Nanobody variants against an ascorbate-specific PTS EIIA component

A loop tyrosine, flanked by methionines and a histidine, marks the binding site on the target, the ascorbate-specific PTS system EIIA component from Bifidobacteriaceae. The binder is a nanobody of 126 residues. All structures and binding outcomes here are computed predictions, and none has been measured in an assay.

Target sequence: MADFKAFLPDSSFALDVSVEDWKDAIKQAGDRLVASGFTTDAYTDQMIETVEKMGPYIVIAPGLALAHSRPSDAVLGTGLSWVRLKTPVNFGNKANDPVSLVIGLAGRDEQEHLQVMSAIAGSLTNKEKTAKLAEAQTSEAIRAILEG

Starting nanobody: EVQLVESGGGLVQPGGSLRLSCAASGFFSIFDALYWVRQAPGKGLEWVATILVVNDMIYYVDSVKGRFTISRDNAKKSLYLQMNSLRAEDTAVYYCARGPYYLLELVVRTGRADYRGQGTLVTVSS

Structure prediction before any mutation:
């Protein structure tokens, strides 16, 4: 059984949080990466700047954003954050807005990014699992669904 | 490893059209971004257009907006660039490329993608 505790520790979770807009949503995801020791605050700024420059490409499915940016000195370790929003927000992606789940992704290089993405990809493309993830009330429940 | 082969280049008069194709040896990953980049004679690589496999978001460099259309066909493992209203400054070797979509900003900024084909030459000349 894959151990998600290393990539998604309890400090990475913020469940049922309220935010005013998409920048706040990314800030929550970035703050959880900092809390887990995966990034500095500079990576949060990078993620916001990337969406401002490139638009809401990080909204990859209905209701789901995968917040990330390029690897940089602001990335200290490889891991995830998991932010479920109490009230969904619009990122500007008409097909997939509004967003209620923001997953932050940090990797020090391309291989670490692929490692983390591969670990969650099956669950994010499975409708039964995404429905269970939306209802889960604890970090333990969420990790159990991701594992399997 | 997915290999990419471009085709459809050639000589065309200003105002003309060409359709570039890119055949992949395998299916694209849902997390791939697909690109067209070009290199004019004596110049560096320039990003032209992108389509994201995951959500079909599309981007163009400003100089081609309204004239070029990027598209893909997953079943055929193919990427396309329809180029209309061609101008002399569009003369370049055109490459298709792919890479993980989290590197999108870097590729748009630099034109550099590690996994690209051999290129197809487009010459726009009277």
């Amino acid at each position: 059984m894959a151990d998600f505790k290393a990539f998604l520790p309890d400090s990475s979770f913020a469940l049922d949080v309220s935010v005013e807009d998409w920048k706040d949503a990314i800030k929550q995801a970035g703050d959880r990466l900092v809390a887990s020791g995966f990034t500095t605050d500079a990576y949060t700024d990078q993620m916001i700047e990337t969406v401002e420059k490139m638009g809401p490409y990080i909204v990859i499915a209905p209701g789901l954003a995968l917040a990330h940016s390029r690897p940089s000195d602001a990335v200290l370790g490889t891991g995830l954050s998991w932010v479920r929003l109490k009230t969904p927000v619009n990122f500007g992606n008409k097909a997939n807005d509004p967003v209620s789940l923001v997953i932050g992704l940090a990797g020090r290089d391309e291989q670490e990014h692929l490692q983390v993405m591969s670990a969650i990809a099956g669950s994010l493309t499975n409708k039964e699992k995404t429905a269970k993830l939306a209802e889960a009330q604890t970090s333990e429940a969420i990790r159990a669904i991701l594992e399997g | 490893e997915v290999q990419l082969v471009e085709s459809g280049g050639g000589l065309v008069q200003p105002g003309g059209s060409l359709r570039l194709s890119c055949a992949a040896s395998g299916f694209f990953s849902i997390f791939d971004a697909l690109y067209w980049v070009r290199q004019a004679p004596g110049k560096g690589l320039e990003w032209v257009a992108t389509i994201l496999v995951v959500n079909d978001m599309i981007y163009y460099v400003d100089s081609v907006k309204g004239r070029f259309t990027i598209s893909r066909d997953n079943a055929k493992k193919s990427l396309y660039l329809q180029m209309n209203s061609l101008r002399a400054e569009d003369t370049a070797v055109y490459y298709c490329a792919r890479g993980p979509y989290y590197l999108l900003e870097l590729v748009v900024r630099t034109g550099r993608a590690d996994y690209r084909g051999q290129g197809t030459l487009v010459t726009v000349s009277s």

Numbering runs sequentially along each chain and follows no antibody scheme. That tyrosine, target Tyr57, starts out against the binder's CDR2 and CDR3 loops, while CDR1 meets a target helix at Met117 and Ala121. Each trial edits the parent, meaning the best design so far, and is compared with it.

Trial 1 combines I30Q and L104M. Binder Ile30 in CDR1 grazes target Thr125, and Leu104 in CDR3 rests against target Met54 and Tyr57. Once these edits are made, the binder is predicted to grip more loosely than the parent. Both new residues keep the same partners, but binder Asn55 loses its hydrogen bond to the backbone of target Tyr57, and binder Tyr102 no longer packs against target Glu110. A small shift across the interface may be responsible, and either edit could cause it.

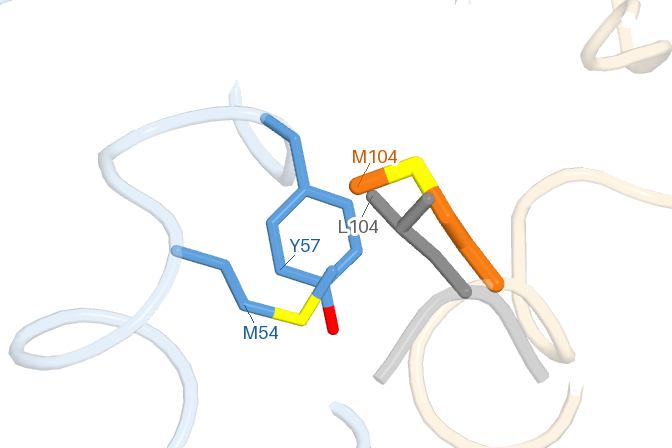
L104M beside target Met54 and Tyr57, with the old side chain gray, the new one orange and target residues blue. Only one of the repeated predictions is pictured each time, with dashes for its possible hydrogen bonds; a bond that most other predictions lack is treated as absent in the text.

Trial 2 makes L104F and E105K in CDR3. Binder Leu104 contacts target Met54 and Tyr57, while binder Glu105 lies against target Lys53 and Met54 and forms a salt bridge with Arg70. The prediction flags this pair as probably far looser than the parent. The variant cannot be placed reliably on the target. A lysine facing target Lys53 and Arg70 would plausibly be repelled, although the bulkier phenylalanine may also contribute.

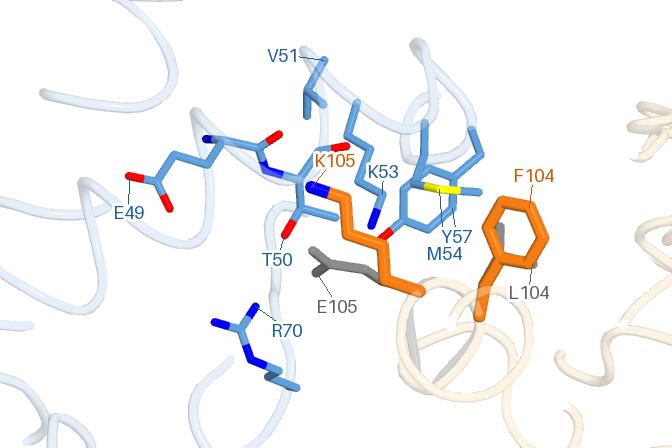
E105K and L104F laid onto the parent's pose, near target Lys53, Met54, Tyr57 and Arg70.

Trial 3 pairs L52F with Y101K. Leu52 in CDR2 touches target Tyr57, and Tyr101 in CDR3 sits among target Tyr57, Ile60, His68 and Met117. These edits within the binding region are predicted to disfavor binding strongly. No dependable bound arrangement emerges. Burying a charge in this largely nonpolar patch is one likely cost, and crowding target Tyr57 with a new ring is another.

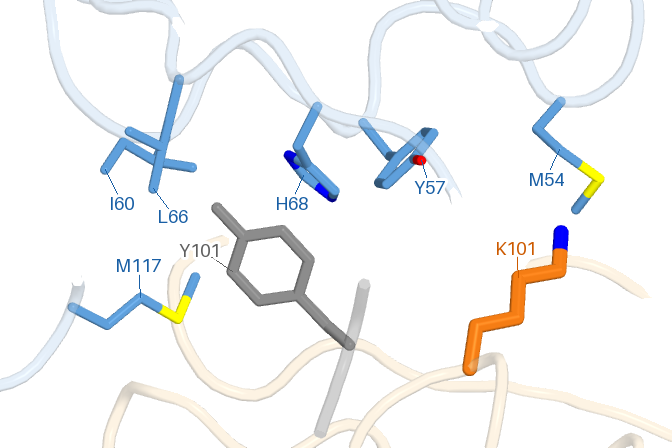
Y101K laid onto the parent's pose, among target Tyr57, Ile60, His68 and Met117.

Trial 4 turns to Tyr102 in CDR3, which contacts target His68, Glu110, His113 and Met117 and hydrogen-bonds to the Glu110 backbone. It is Y102F that is evaluated, and the result is a tighter predicted binder than the parent. Phe102 gives up the hydrogen bond but keeps those neighbors and adds target Pro71 and Leu114, while binder Phe31 reaches target Leu66. Without its hydroxyl, the ring probably settles into the pocket well enough to outweigh the lost bond. Y102F is carried forward.

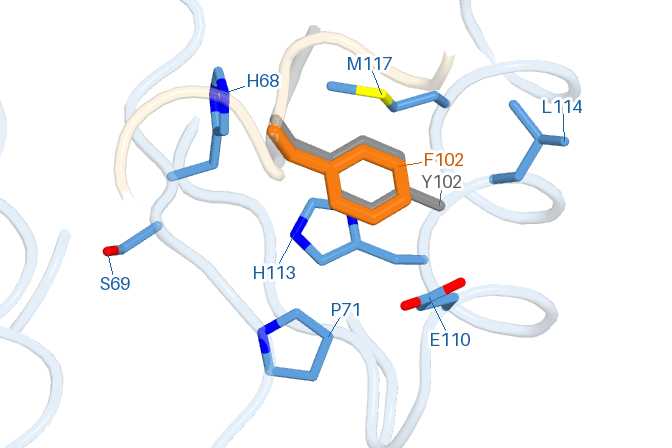
Y102F among target His68, Pro71, Glu110, His113, Leu114 and Met117.

Trial 5 makes Y101G and L104I. Binder Tyr101 spans target Tyr57, Ile60, His68 and Met117, and binder Leu104 covers target Met54 and Tyr57. Put simply, the edits are expected to make the binder stick much less tightly. Ile104 retains the leucine's partners, whereas Gly101 only brushes target Tyr57 and His68. The space left by the missing ring is a likely cause, though the edits are not tested apart.

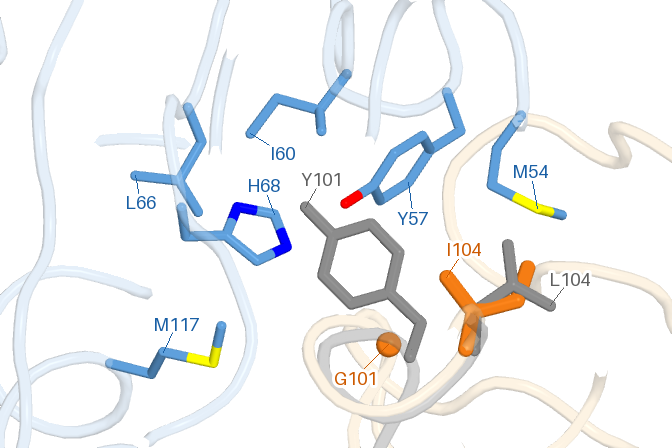
Y101G and L104I with target Met54, Tyr57, Ile60, His68 and Met117.

Trial 6 is M57V in CDR2, where binder Met57 lies across target Pro56 and Tyr57. Should this edit be adopted, the target is predicted to be held far more weakly. Val57 leaves those residues and makes only glancing contact with target Asn93. Valine is hydrophobic too, but its short, branched side chain apparently lacks the reach.

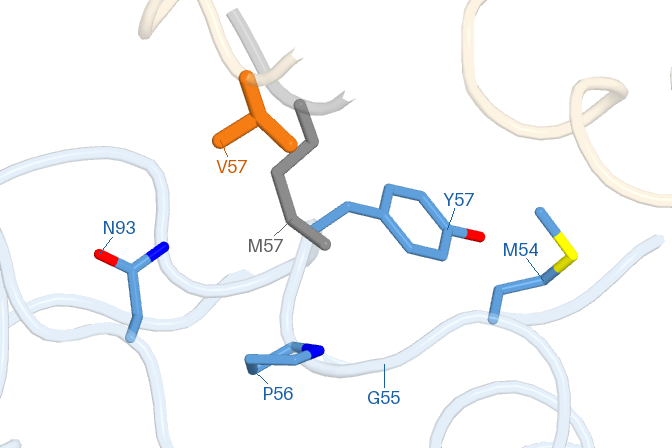
M57V near target Pro56, Tyr57 and Asn93.

Trial 7 combines F102L and L103Y in CDR3. Binder Phe102 fills the pocket of target His68, Pro71, Glu110, His113, Leu114 and Met117, and binder Leu103 touches target Glu110. Once both edits are made, the modelled grip is looser than the parent's. Leu102 keeps only His68, His113 and Met117, and binder Phe31 loses target Leu66. Tyr103 meets target Pro71 and Glu110 and hydrogen-bonds to the Glu110 backbone, and binder Pro100 also reaches Glu110. These gains may partly offset a less well filled pocket.

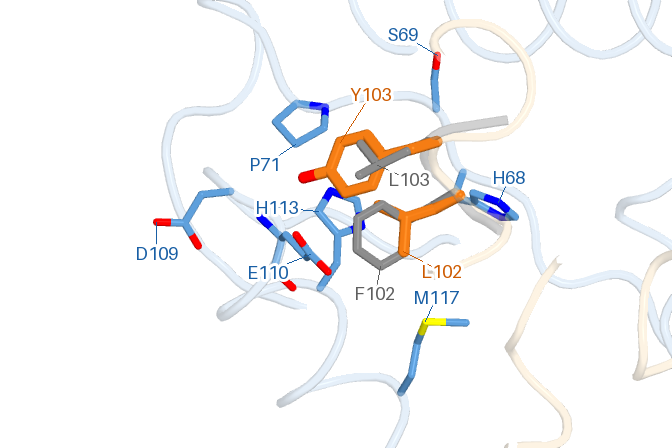
F102L and L103Y with target His68, Pro71, Glu110, His113 and Met117.

Trial 8 makes V54L and F102Y. Val54 in CDR2 rests on target Ile60, and binder Phe102 occupies its pocket between target Pro71 and Met117. This pair is flagged as probably much looser than the parent in predicted binding. There is no trustworthy pose to read contacts from. The starting design docks with Tyr102, so its return seems insufficient to explain this, and the larger Leu54 may be crowding target Ile60.

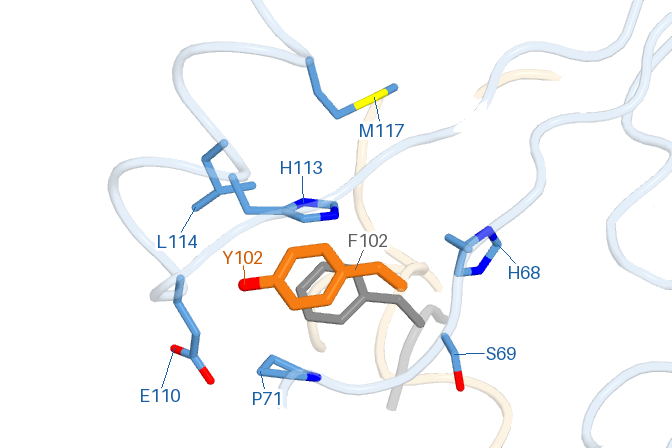
F102Y among target His68, Pro71, Glu110, His113, Leu114 and Met117.

Trial 9 is M57N, replacing the binder methionine that covers target Pro56 and Tyr57. This edit within CDR2 strongly disfavors computed binding. Asn57 merely skims target Pro56, Tyr57 and Asn93. Since a short polar residue and a short nonpolar one both fare poorly, the position probably needs methionine's length.

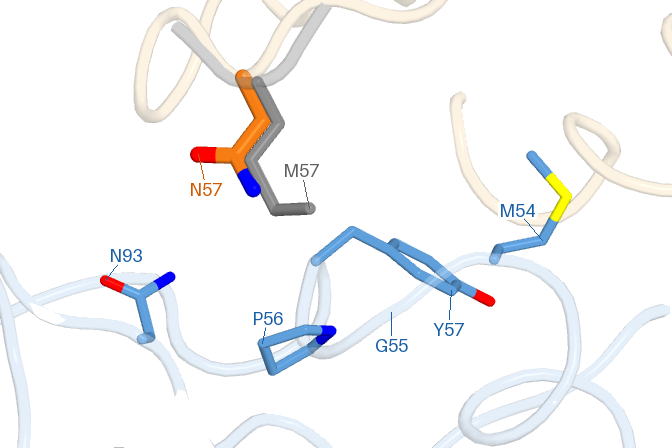
M57N near target Pro56, Tyr57 and Asn93.

Trial 10 concerns Phe31 in CDR1, which contacts target Leu66, Met117 and Ala121, and binder Leu52, which contacts target Tyr57. It is F31Y with L52I that is evaluated, and the resulting binder is predicted to be far looser than the parent. Its position on the target is uncertain. The added hydroxyl may be stranded in a nonpolar patch, or isoleucine's different branching may fit poorly against target Tyr57.

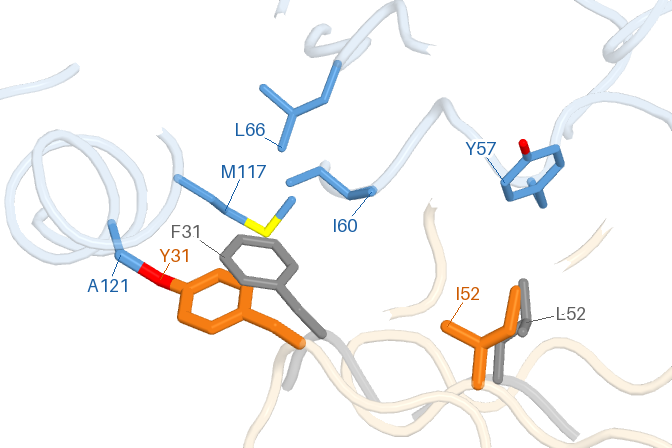
F31Y and L52I with target Tyr57, Ile60, Leu66, Met117 and Ala121.

Trial 11 pairs S29F with Y101M. Ser29 in CDR1 has no lasting contact with the target, while binder Tyr101 touches target Tyr57, Ile60, His68 and Met117. Put simply, the edits are expected to make the binder stick much more tightly. Phe29 lies along the target helix at Leu114, Ser118 and Ala121, and Met101 keeps target Tyr57, His68 and Met117. The new ring probably buries extra surface, and methionine offers uncharged bulk that lysine and glycine do not, but their shares of the gain cannot be separated. Both edits are carried forward.

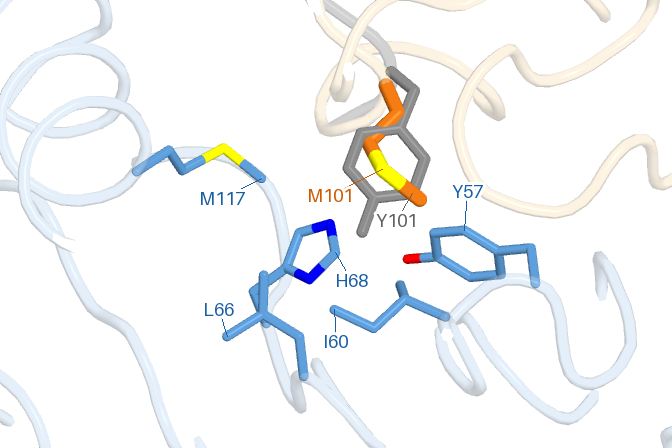
Y101M among target Tyr57, Ile60, His68 and Met117.

Trial 12 is P100K, at a CDR3 proline with no consistent target contact. Should it be adopted, the predicted hold on the target is far weaker. Lys100 reaches target Leu114, and binder Phe102 regains target His68, a contact the parent lacks. However, binder Phe29 loses target Ser118 and Ala121, and binder Met57 loses target Gly55. Proline's rigid backbone may help set a loop shape that positions other residues.

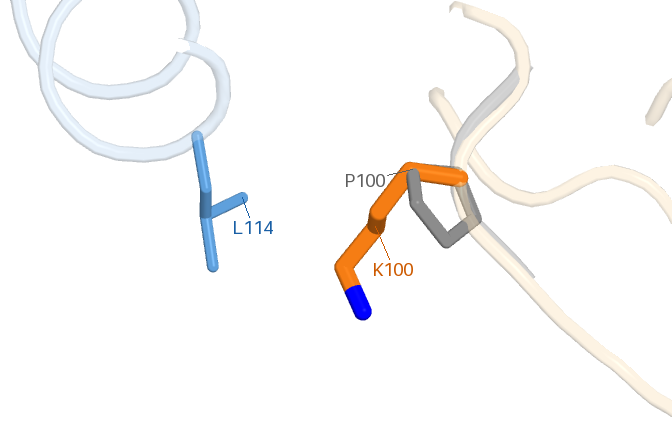
P100K beside target Leu114.

Trial 13 is L52R, at the binder leucine that leans on target Tyr57. Once this edit is made, the binder is expected to grip far more loosely than the parent. No reliable complex is predicted. A long, charged side chain probably cannot be accommodated where a compact nonpolar one meets the tyrosine ring.

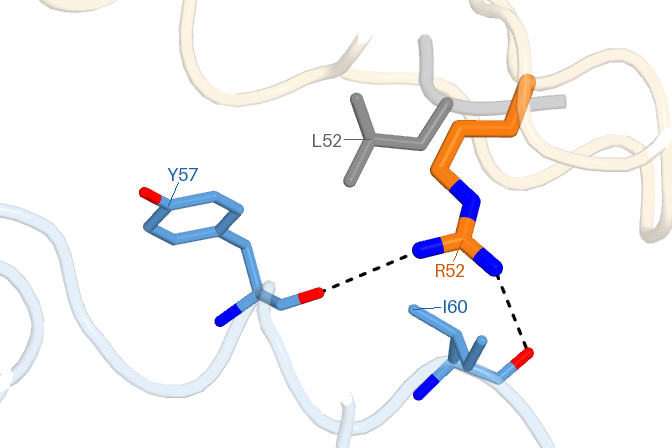
L52R near target Tyr57 and Ile60.

Trial 14 makes F102L alone. In this parent, binder Phe102 contacts target Arg70, Pro71, Glu110, His113, Leu114 and Met117. The prediction flags the edit as probably far looser than the parent. Leu102 touches target His68, Leu105, His113 and Met117, and binder Met101 gains target Ile60. In CDR1, Phe29 loses target Leu114 and Ser118, and Phe31 loses target Leu66. The ring at 102 thus seems both to fill its pocket and to help seat CDR1.

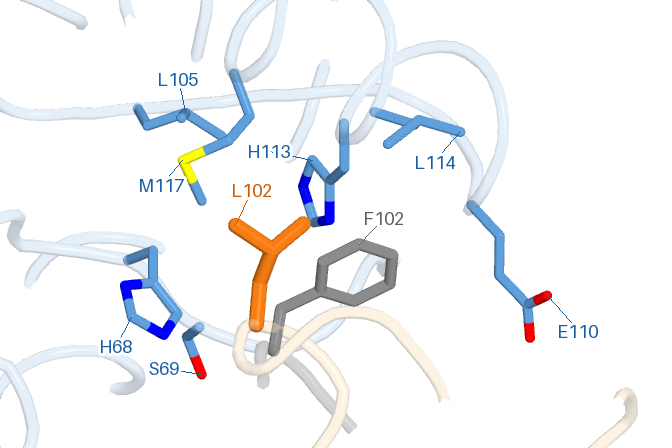
F102L among target His68, Leu105, Glu110, His113, Leu114 and Met117.

Trial 15 combines F102L with V108I. Binder Phe102 occupies the same pocket, and Val108 in CDR3 touches target Met54. Together, these edits within the binding region are predicted to disfavor binding strongly. Ile108 stays on Met54, but Leu102 holds only target Pro71 and His113. Binder Phe29 also loses target Ser118, and binder Met101 loses target Met117. As in trial 14, losing the ring is probably explanation enough.

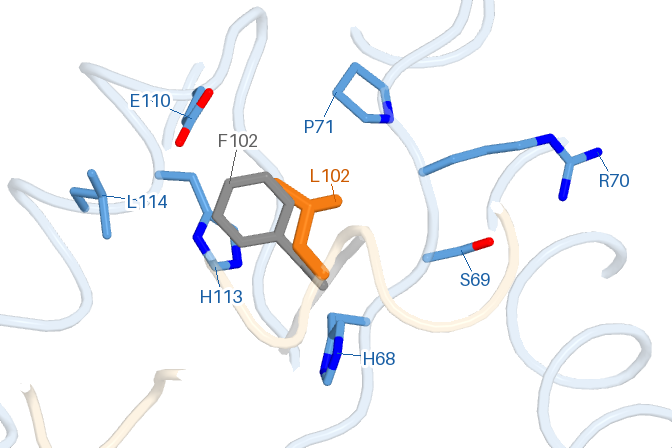
F102L with target Arg70, Pro71, Glu110, His113 and Leu114.

Trial 16 concerns Gly99 in CDR3, which has no stable target contact, and binder Val108 on target Met54. It is G99A with V108N that is evaluated, and the result is a tighter predicted binder than the parent. Ala99 likewise has no stable contact, and Asn108 still touches Met54. Elsewhere, binder Pro100 gains target Leu114, and binder Leu103 and Leu106 gain target Arg70. Binder Asp114 is no longer close to the like charge of target Glu110, although binder Met57 loses target Gly55. The edited residues' own contacts do not explain the gain, which may come from CDR3 resettling. Both edits are carried forward.

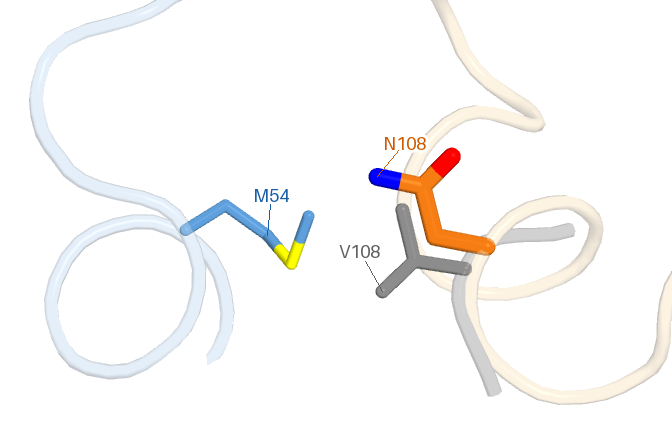
V108N beside target Met54.

Trial 17 makes F102R and R112G. Binder Phe102 contacts target Pro71, Glu110, His113, Leu114 and Met117, and Arg112 in CDR3 forms a salt bridge with target Glu110. Put simply, the edits are expected to make the binder stick much less tightly. Gly112 has no lasting contact, while Arg102 takes over the salt bridge and keeps target Pro71 and His113 but not Leu114 or Met117. Binder Phe29, Ile30 and Pro100 lose target Ala121, Thr125 and Leu114, respectively. The relocated salt bridge apparently cannot replace the nonpolar packing, and the glycine may also loosen the loop.

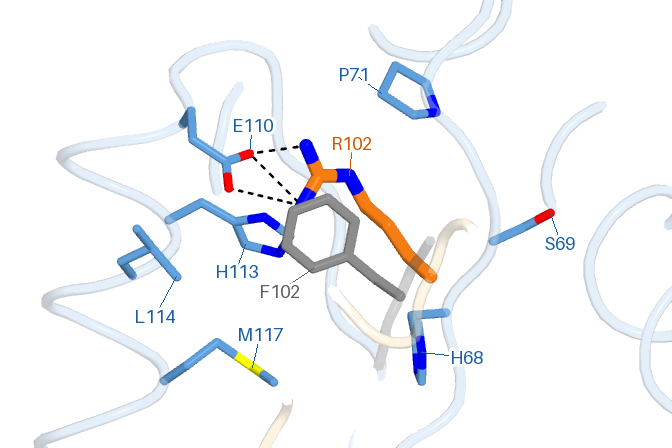
F102R among target Pro71, Glu110, His113, Leu114 and Met117.

The best design overall is that of trial 16, carrying S29F, G99A, Y101M, Y102F and V108N. It ranks far above the start in predicted binding, and its interface is modelled with confidence.

Final nanobody: EVQLVESGGGLVQPGGSLRLSCAASGFFFIFDALYWVRQAPGKGLEWVATILVVNDMIYYVDSVKGRFTISRDNAKKSLYLQMNSLRAEDTAVYYCARAPMFLLELVNRTGRADYRGQGTLVTVSS

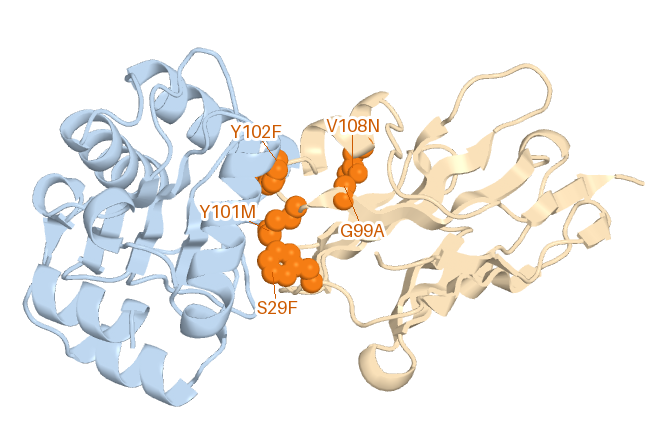
The final complex, with the target pale blue, the binder pale orange and side chains that differ from the start as orange spheres.

Against this target, the predictions favor closely fitted nonpolar side chains with complementary charges alongside. Binder position 102 does best with phenylalanine, ahead of tyrosine or leucine. Binder Phe29 and Phe31 cover the target helix around Ala121, and position 101 suits an uncharged residue with some bulk, such as methionine. Around target Tyr57 and Ile60, the favored binder keeps Leu52, Val54, Leu104 and the long Met57, while its Asn55 and Tyr59 hydrogen-bond to the target backbone. Binder Glu105 pairs with target Lys53 and Arg70, and binder Arg112 with target Glu110. In CDR3, Pro100 and the combination of Ala99 with Asn108 are favored, perhaps for loop shape.

The predictions argue against shortening binder residue 57, removing the ring at 102, or placing a positive residue at 52 or 100. Positive residues at 101, 102 and 105, glycine at 101, and even conservative edits at 31, 52 and 54 also accompany large predicted losses, though that evidence comes only from paired edits.